How does a small protein grip a surface that is both greasy and charged? The site on this target, a DUF7668 domain-containing protein from Bacillales, has an exposed helical patch of nonpolar groups beside a sheet where acids mingle with aromatic rings. Covering it means displacing water, which is favorable over carbon but costly over a charge left without a partner.

The target sequence: MNIKEQVIQLTKEVIIDLVDCNYTKLKENNVLNEDTEQLVKTAVEYEGKITLPPDNMEIDLYEYNDNSGFGTETYLWFDDEESQLRLFCEAKTNAEKTEITHFYIDDIDA

The starting design, a 69-residue minibinder: MKVRLLGEPVPVGDYVAIHWEVELDDGTVYEGMVFFKPLKLTPDNIVIDLEELLAIIREKVEKRIRRQQ

The predicted pose of the binder on its target:
């Protein structure tokens, strides 16, 4: 699996953990911190329960010009409906972009 | 860059949901919503640090511009 496919797969895995409310796991892996956990909980209060998107759902991938890594962006689904809220994730890499060194949730907004 | 806040802030827990619009000098328009922590949030009164809010919105727009380039 190439690195771009790995970043997309990690984003999908974060979505599954959000659906399952695995906040302790996400914090232990440094995917969430206190600020972004509050942001997730606020989004849940605003929209409802996070649910899985359909299998063919699109995840947008960005490669940053400064060689710092990749970003992803995808719509969150609540109560089996697509919302206007987007999940933004970041994948930090080594300089050669051969290894993901840190993956985390950057933001949730619309 | 011209920033506009759309409608009233909507309380959500300790935050407010604020809809925004930004028009760039070339006419490109971005819009979105941010969860923002107000200085004061009561049933009768919402106090927002506008300078902080605008700085956050500008940063979100700059990130979107960077991602499109």
């Amino acid at each position: 699996m190439n690195i771009k496919e790995q970043v997309i797969q990690l984003t999908k895995e974060v979505i599954i953990d959000l659906v399952d409310c695995n906040y302790t796991k996400l914090k232990e892996n440094n995917v969430l911190n206190e600020d972004t956990e509050q942001l997730v909980k606020t989004a849940v209060e605003y929209e409802g329960k996070i649910t899985l998107p359909p299998d063919n759902m699109e995840i947008d991938l960005y490669e940053y010009n400064d060689n710092s890594g990749f970003g992803t962006e995808t719509y969150l689904w609540f109560d089996d409906e697509e919302s206007q809220l987007r999940l933004f994730c970041e994948a930090k890499t080594n300089a050669e972009k051969t290894e993901i060194t840190h993956f985390y949730i950057d933001d949730i907004d619309a | 860059m011209k920033v506009r806040l759309l409608g009233e802030p909507v309380p959500v827990g300790d935050y407010v949901a604020i809809h925004w619009e930004v028009e760039l000098d070339d006419g490109t328009v971005y819009e979105g919503m941010v969860f923002f922590k107000p200085l004061k949030l009561t049933p009768d009164n919402i106090v927002i640090d506008l300078e902080e809010l605008l700085a956050i919105i500008r940063e979100k727009v700059e990130k979107r511009i960077r991602r499109q380039q």

All structures and binding outcomes here are computed predictions, not measurements.

At the outset, the binder's strands lay Val12, Tyr15, Ala17, Met33 and Phe35 against the target helix, around Thr42 and Tyr46. The binder's helix offers Lys60, Lys63, Arg64 and Arg67 to the acidic sheet. Each variant is made from, and compared with, the best design so far, called the parent sequence. Edits are always to the binder.

Does the Val12Trp, Gly13Lys, Phe35Tyr, Lys63Ser variant show enhanced predicted affinity over the parent sequence?

Prediction: No, greatly diminished. In the parent, Val12 and Phe35 rest on the target helix, the Gly13 backbone hydrogen-bonds to target Glu45, and Lys63 pairs with target Glu90 and Asp106. The variant cannot be placed reliably on the target. Crowding at the helix is plausible, but no single edit can be blamed.

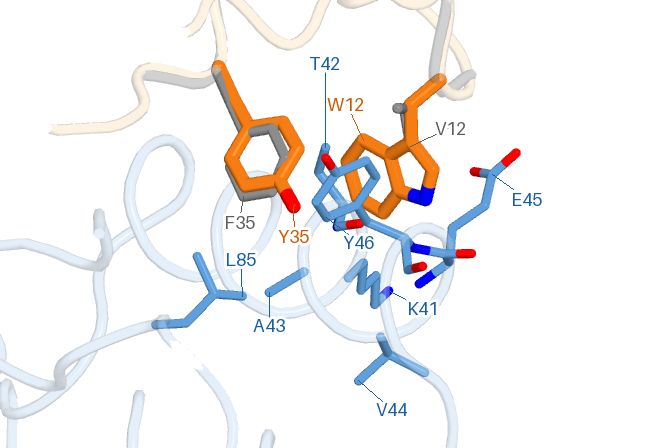
Phe35Tyr and Val12Trp laid onto the parent's pose, with old side chains gray, new ones orange, and target residues including Thr42, Tyr46 and Leu85 blue. Dashes in these pictures mark polar contacts in a single prediction; only those that persist from model to model count as bonds in the text.

Is the Val12Phe variant modelled to bind more tightly than the parent sequence?

Prediction: No, less tightly. Phenylalanine meets the same target residues as valine (Thr42, Glu45 and Tyr46), so the extra bulk finds no new partner. Elsewhere, binder Arg67 loses its hydrogen bond to target Tyr64 and its salt bridge to Glu90, suggesting that the ring disturbs how the binder sits.

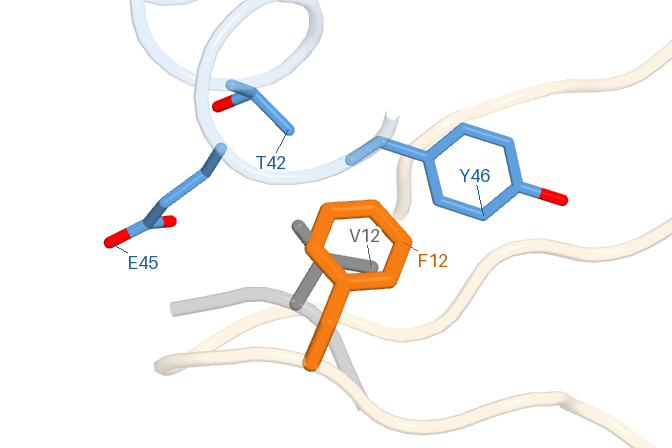
Val12Phe beside target Thr42, Glu45 and Tyr46.

What is the impact of Glu31Phe and Arg67His on computed binding strength?

Prediction: It increases, and both edits are carried forward. The contacts do not explain why. Strand position 31 only grazes target Ala110, before and after. His67 still leans on target Tyr62 but gives up arginine's contacts with Tyr64, Glu73, Phe88 and Glu90. Binder Lys63 gains contact with target Phe88, while binder Arg64 loses its salt bridge to target Asp109.

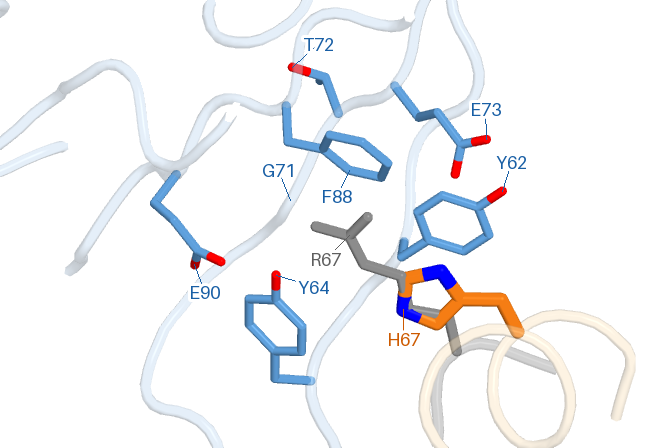
Arg67His among target Tyr62, Tyr64, Glu73, Phe88 and Glu90.

Is Tyr15Leu expected to make the design bind better?

Prediction: Yes, binding goes up, and Leu15 joins the parent sequence. From this strand position, tyrosine touches target Thr42, whereas leucine reaches Gln38 as well. The branched side chain may fit this stretch of helix more snugly in the current design.

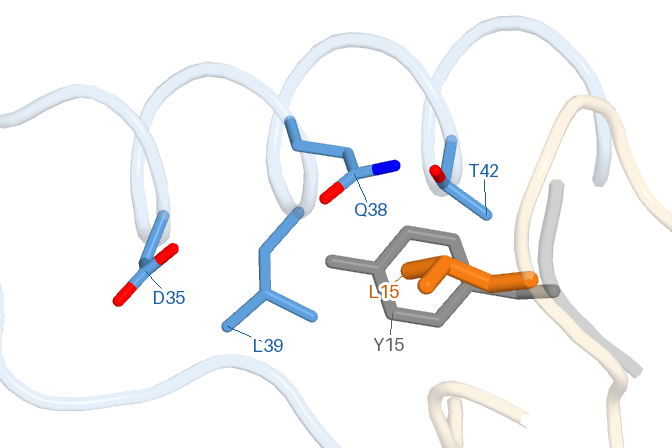
Tyr15Leu facing target Gln38, Leu39 and Thr42.

Do Leu15Asn, Trp20Phe, Ile48Val and His67Arg together improve or worsen predicted binding?

Prediction: They worsen it. Asn15 trades leucine's packing for a hydrogen bond to target Thr42, possibly a poor exchange for an amide that water already satisfies. Arg67 recovers target Tyr64, Phe88 and Glu90, and binder Lys63 and Arg64 gain salt bridges, though Lys63 leaves target Phe88. Binder positions 20 and 48 make no lasting contact with the target. The edits' separate effects are unresolved.

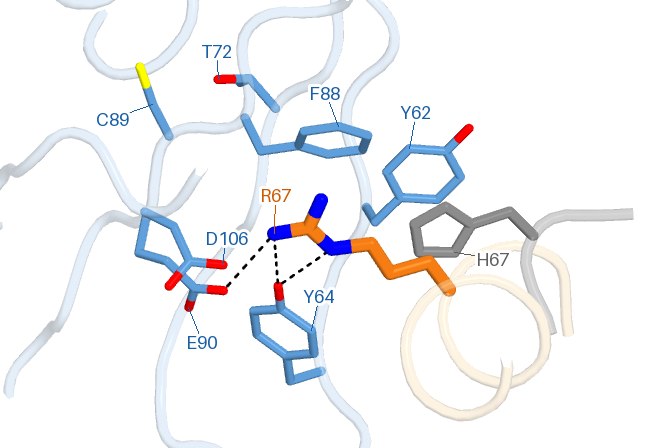
His67Arg near target Tyr62, Tyr64, Phe88 and Glu90.

Would one anticipate His67Arg alone to bind less well than the parent sequence?

Prediction: Yes, weaker binding is anticipated. Arginine keeps target Tyr62 and adds Phe88, a hydrogen bond to Tyr64 and a salt bridge to Glu73, while binder Lys63 again leaves target Phe88. Histidine is favored in this background despite its sparser contacts, so a busier interface need not be a better one.

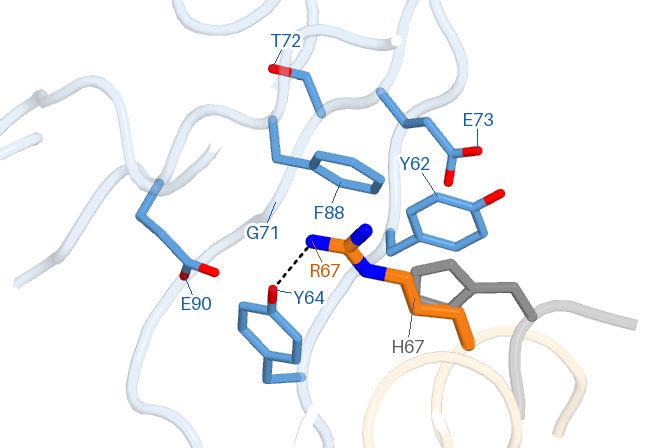
His67Arg with target Tyr62, Tyr64, Glu73 and Phe88.

Does the Val12Lys variant show enhanced computed affinity?

Prediction: No, sharply diminished. Lysine keeps contact with target Tyr46 but loses Thr42 and Glu45, forming no salt bridge with that nearby acid. Taken with the phenylalanine result, this suggests that position 12 suits a compact nonpolar side chain.

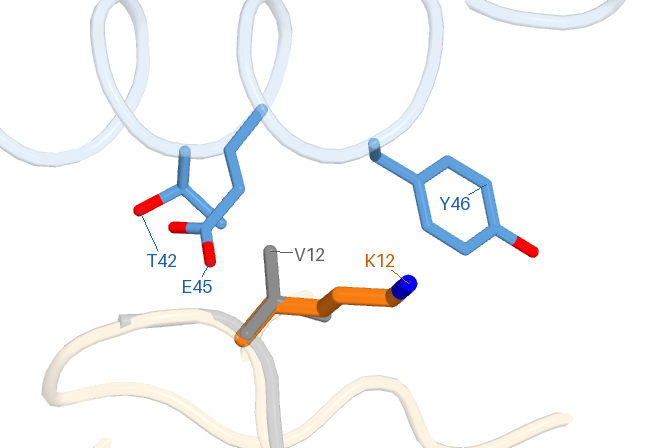
Val12Lys beside target Thr42, Glu45 and Tyr46.

Is the Ala17Arg, Gly32Asn variant predicted to bind more tightly than the parent sequence?

Prediction: No, far less tightly. In the parent's strands, Ala17 sits against target Tyr46 and Gly32 skims target Ala110. The variant yields no trustworthy bound arrangement. Both edits enlarge tiny residues, so lack of room is a reasonable guess for either.

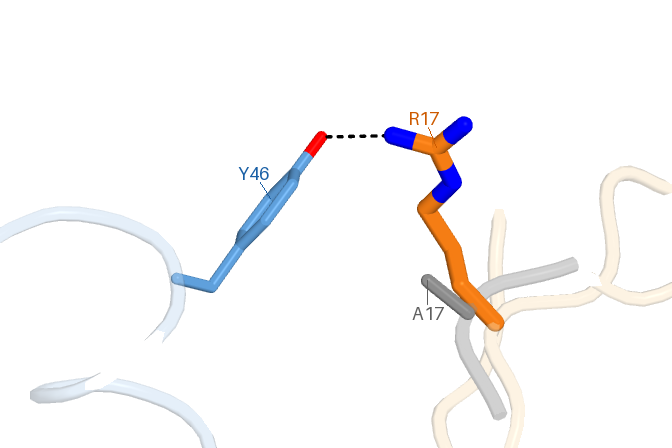
Ala17Arg next to target Tyr46.

How do Leu15Lys and Arg64Leu affect modelled binding strength?

Prediction: It decreases greatly. Lys15 retains target Thr42 but loses Gln38. Leu64 removes a positive charge close to target Arg86, which it only brushes, but cannot make arginine's hydrogen bond to the backbone of target Ala110. Either loss could outweigh the relief of repulsion.

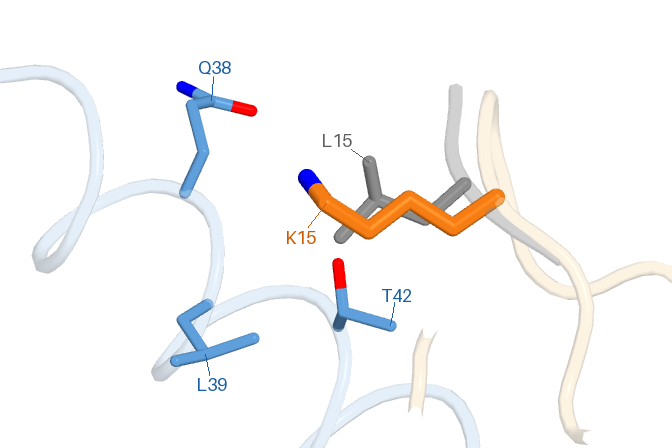
Leu15Lys facing target Gln38, Leu39 and Thr42.

Are Ala17Leu and Gly32Lys expected to make the design bind better?

Prediction: No, it binds much worse. Leu17 still meets target Tyr46, but binder Met33 loses that ring, and Lys32 brings a positive charge near target Arg86. New salt bridges from binder Lys63 and Arg64 do not rescue the variant. Crowding, repulsion or both may be responsible.

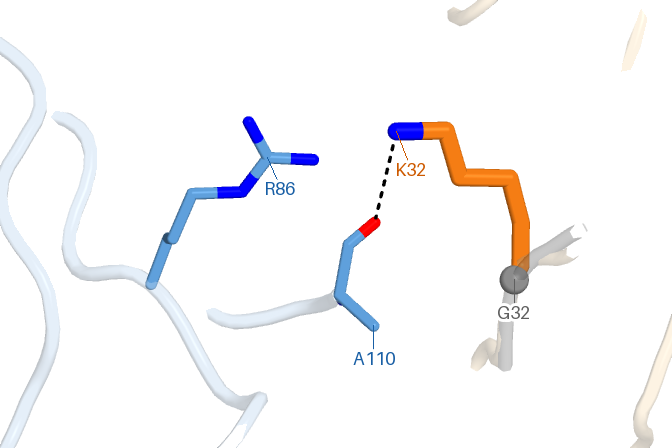
Gly32Lys near target Arg86 and Ala110.

Does combining Leu15Tyr, Met33Leu, Glu62Lys and His67Arg improve or worsen predicted binding?

Prediction: It improves it, and this variant becomes the parent sequence. Tyr15 keeps target Gln38 and Thr42. Leu33 stays against target Tyr46, while its backbone hydrogen bond moves from target Ala110 to Asp109, which binder Trp20 now also touches and hydrogen-bonds. Position 62 of the binder makes no persistent contact.

Arg67 lies among target Tyr62, Tyr64, Gly71 and Phe88, bridges to Glu73 and Glu90, and hydrogen-bonds to Tyr64 and the backbones of Thr72 and Cys89. Its flat, cationic tip is chemically suited to such aromatic, acidic surroundings. Yet His67Arg alone was unfavorable, and Leu15Tyr reverses an earlier gain. Leu33 may reseat the binder so that these residues fit differently, but no variant isolates that effect.

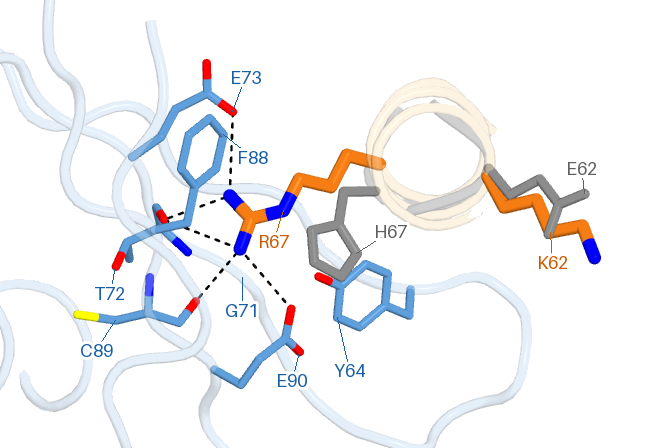
His67Arg and Glu62Lys, with the old binder laid onto the new pose, shown with target Tyr64, Glu73, Phe88 and Glu90.

Would one anticipate the Gly13His, Tyr15Ser, Phe35Val, Gln69Ser variant to bind less well than the parent sequence?

Prediction: Yes, far weaker binding is anticipated. No dependable complex emerges. In the parent, Phe35 spans target Leu39, Thr42, Ala43, Tyr46 and Leu85, with binder Tyr15 on the same helix, so removing both rings probably leaves gaps. The loop edits could also matter, since the backbones of Gly13 and Gln69 bond to target Glu45 and Asn65, respectively.

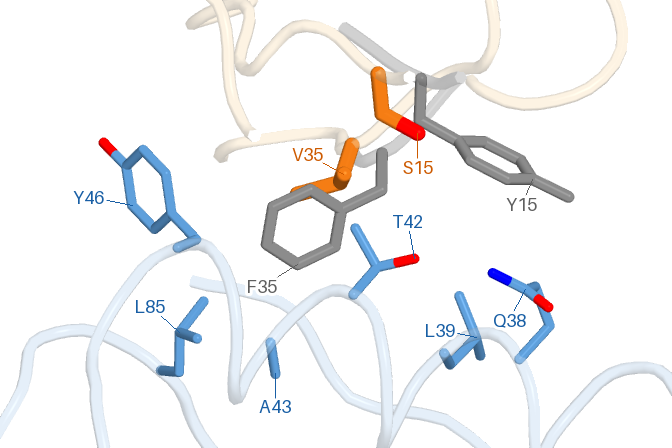
Phe35Val and Tyr15Ser with target Gln38, Leu39, Thr42, Tyr46 and Leu85.

Does the Leu33His variant show enhanced modelled affinity?

Prediction: No, greatly diminished. Histidine keeps the backbone bond to target Asp109 and touches Ala110, but lets go of Tyr46. Binder Trp20 also loses target Asp109. This lone edit shows that the side chain at 33 matters, probably by covering the tyrosine and helping its neighbors into place.

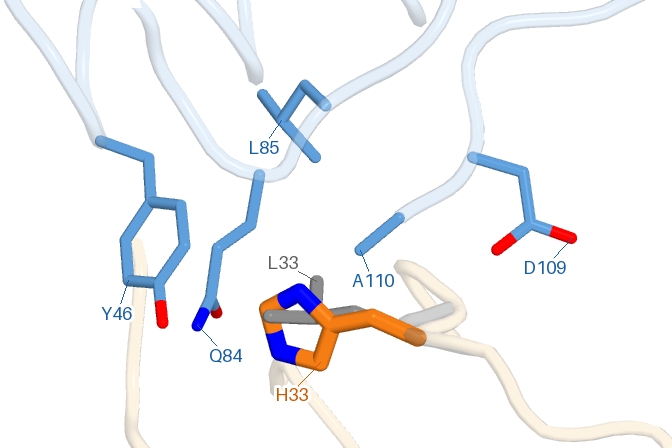
Leu33His among target Tyr46, Leu85, Asp109 and Ala110.

Is the Leu33His, Lys60Glu, Arg64Gln, Arg67Tyr variant computed to bind more tightly than the parent sequence?

Prediction: No, far less tightly. Its position on the target is too uncertain to interpret. Leu33His is damaging by itself, and the helix edits strip positive charges that paired with target Glu73, Glu90, Asp107 and Asp109. Glu60 would also face acids, though how much this adds is unknown.

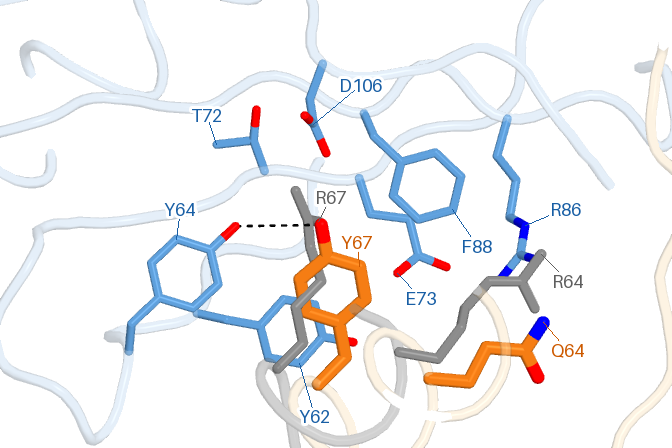
Arg67Tyr and Arg64Gln with target Tyr62, Tyr64, Glu73, Arg86 and Phe88.

What do Leu33Gln and Gln69Ala do to predicted binding strength?

Prediction: It decreases steeply. Gln33 looks well connected, touching and hydrogen-bonding to target Tyr46 while its backbone bonds to Asp109 and Ala110. However, Ala69 loses the backbone bond to target Asn65, binder Trp20 its hydrogen bond to target Asp109, and binder Arg67 its bridge to target Glu73. The cost of taking an amide out of water at position 33 may contribute.

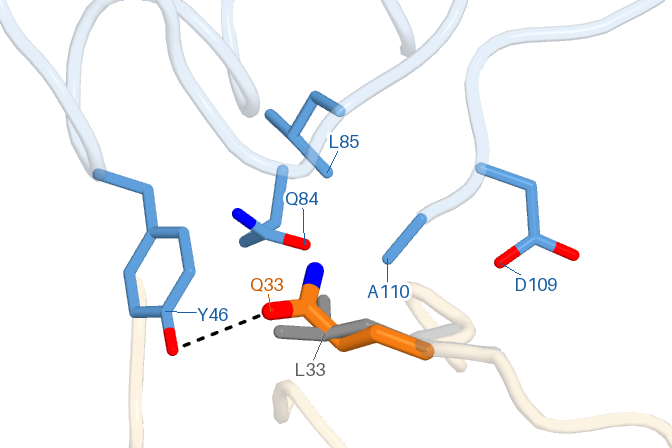
Leu33Gln among target Tyr46, Asp109 and Ala110.

Are Lys60Ser and Arg67Asp expected to make the design bind better?

Prediction: No, it binds much worse. Ser60 replaces salt bridges to target Asp107 and Asp109 with a hydrogen bond to Asp109. Asp67 engages target Tyr62 and Arg86, but sits near the like charge of Glu73 and forfeits most of arginine's network. The binder shifts, and its Trp20 leaves target Asp109. A poorer charge match is the likely cause.

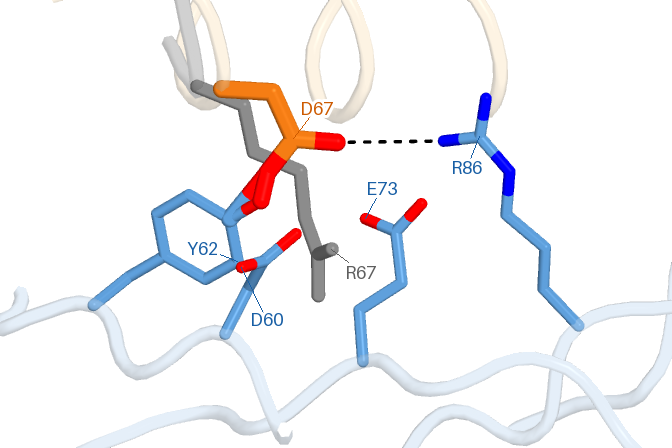
Arg67Asp, with the old binder laid onto the new pose, near target Tyr62, Glu73 and Arg86.

Do Val12Tyr, Leu33Glu, Arg66Thr and Arg67Phe improve or worsen computed binding?

Prediction: They worsen it greatly. The binder moves, and Tyr12 finds a hydrogen bond to target Glu47, but binder Glu33 and Ala17 no longer touch target Tyr46. Thr66 exchanges arginine's contacts with target Tyr64, Asp66 and Ser68 for one with Asn65, and Phe67 keeps only target Tyr62. With both halves of the interface altered, the loss cannot be pinned on one edit.

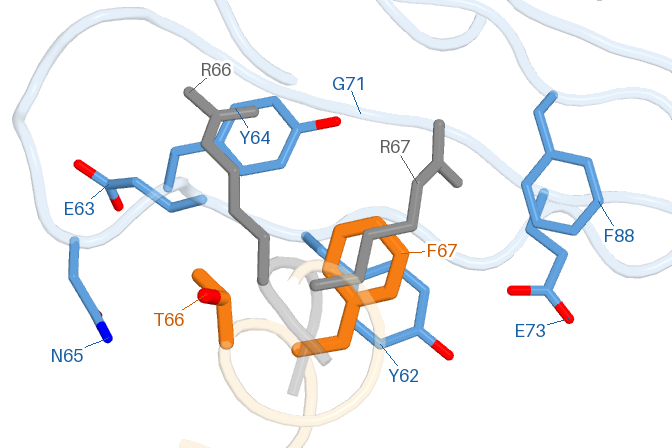
Arg67Phe and Arg66Thr with target Tyr62, Tyr64, Asn65 and Phe88.

The best design overall is the Leu15Tyr, Met33Leu, Glu62Lys, His67Arg variant: MKVRLLGEPVPVGDYVAIHWEVELDDGTVYFGLVFFKPLKLTPDNIVIDLEELLAIIREKVKKRIRRQQ

Because positions 15 and 67 return to their original residues, it differs from the start only by Glu31Phe, Met33Leu and Glu62Lys. It is predicted to bind far better than the starting design, with a confidently modelled interface.

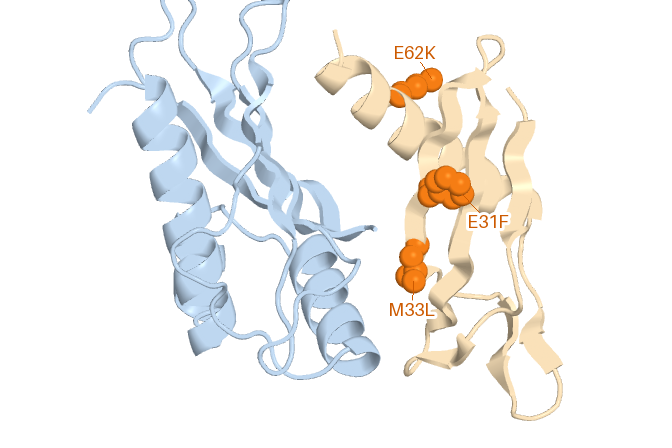
The final complex, with the target pale blue, the binder pale orange, and the side chains that differ from the start as orange spheres.

So what does this target want from a binder? Against its helix, around Thr42 and Tyr46, the predictions favor a closely fitted nonpolar face: compact valine at binder position 12, leucine at 33, phenylalanine at 35, and leucine or tyrosine at 15, depending on context. They also favor keeping positions 13, 17 and 32 small, although the evidence there, as for 35, comes only from combined edits. Hydrogen bonds border this patch, from the binder's Gly13 backbone to target Glu45, and from its Leu33 backbone and Trp20 to target Asp109.

Against the acidic sheet, the predictions favor a positively charged binder helix, with lysines at 60 and 63 and arginines at 64, 66 and 67. Arg67 is richly connected in the best design, but histidine does better in an earlier background, so that choice depends on the rest of the sequence. The predictions disfavor bulk or positive charge at 12, polar side chains at 33, and combinations that shrink the rings at 15 and 35 or turn acids toward the sheet, even where a new hydrogen bond or salt bridge appears in return.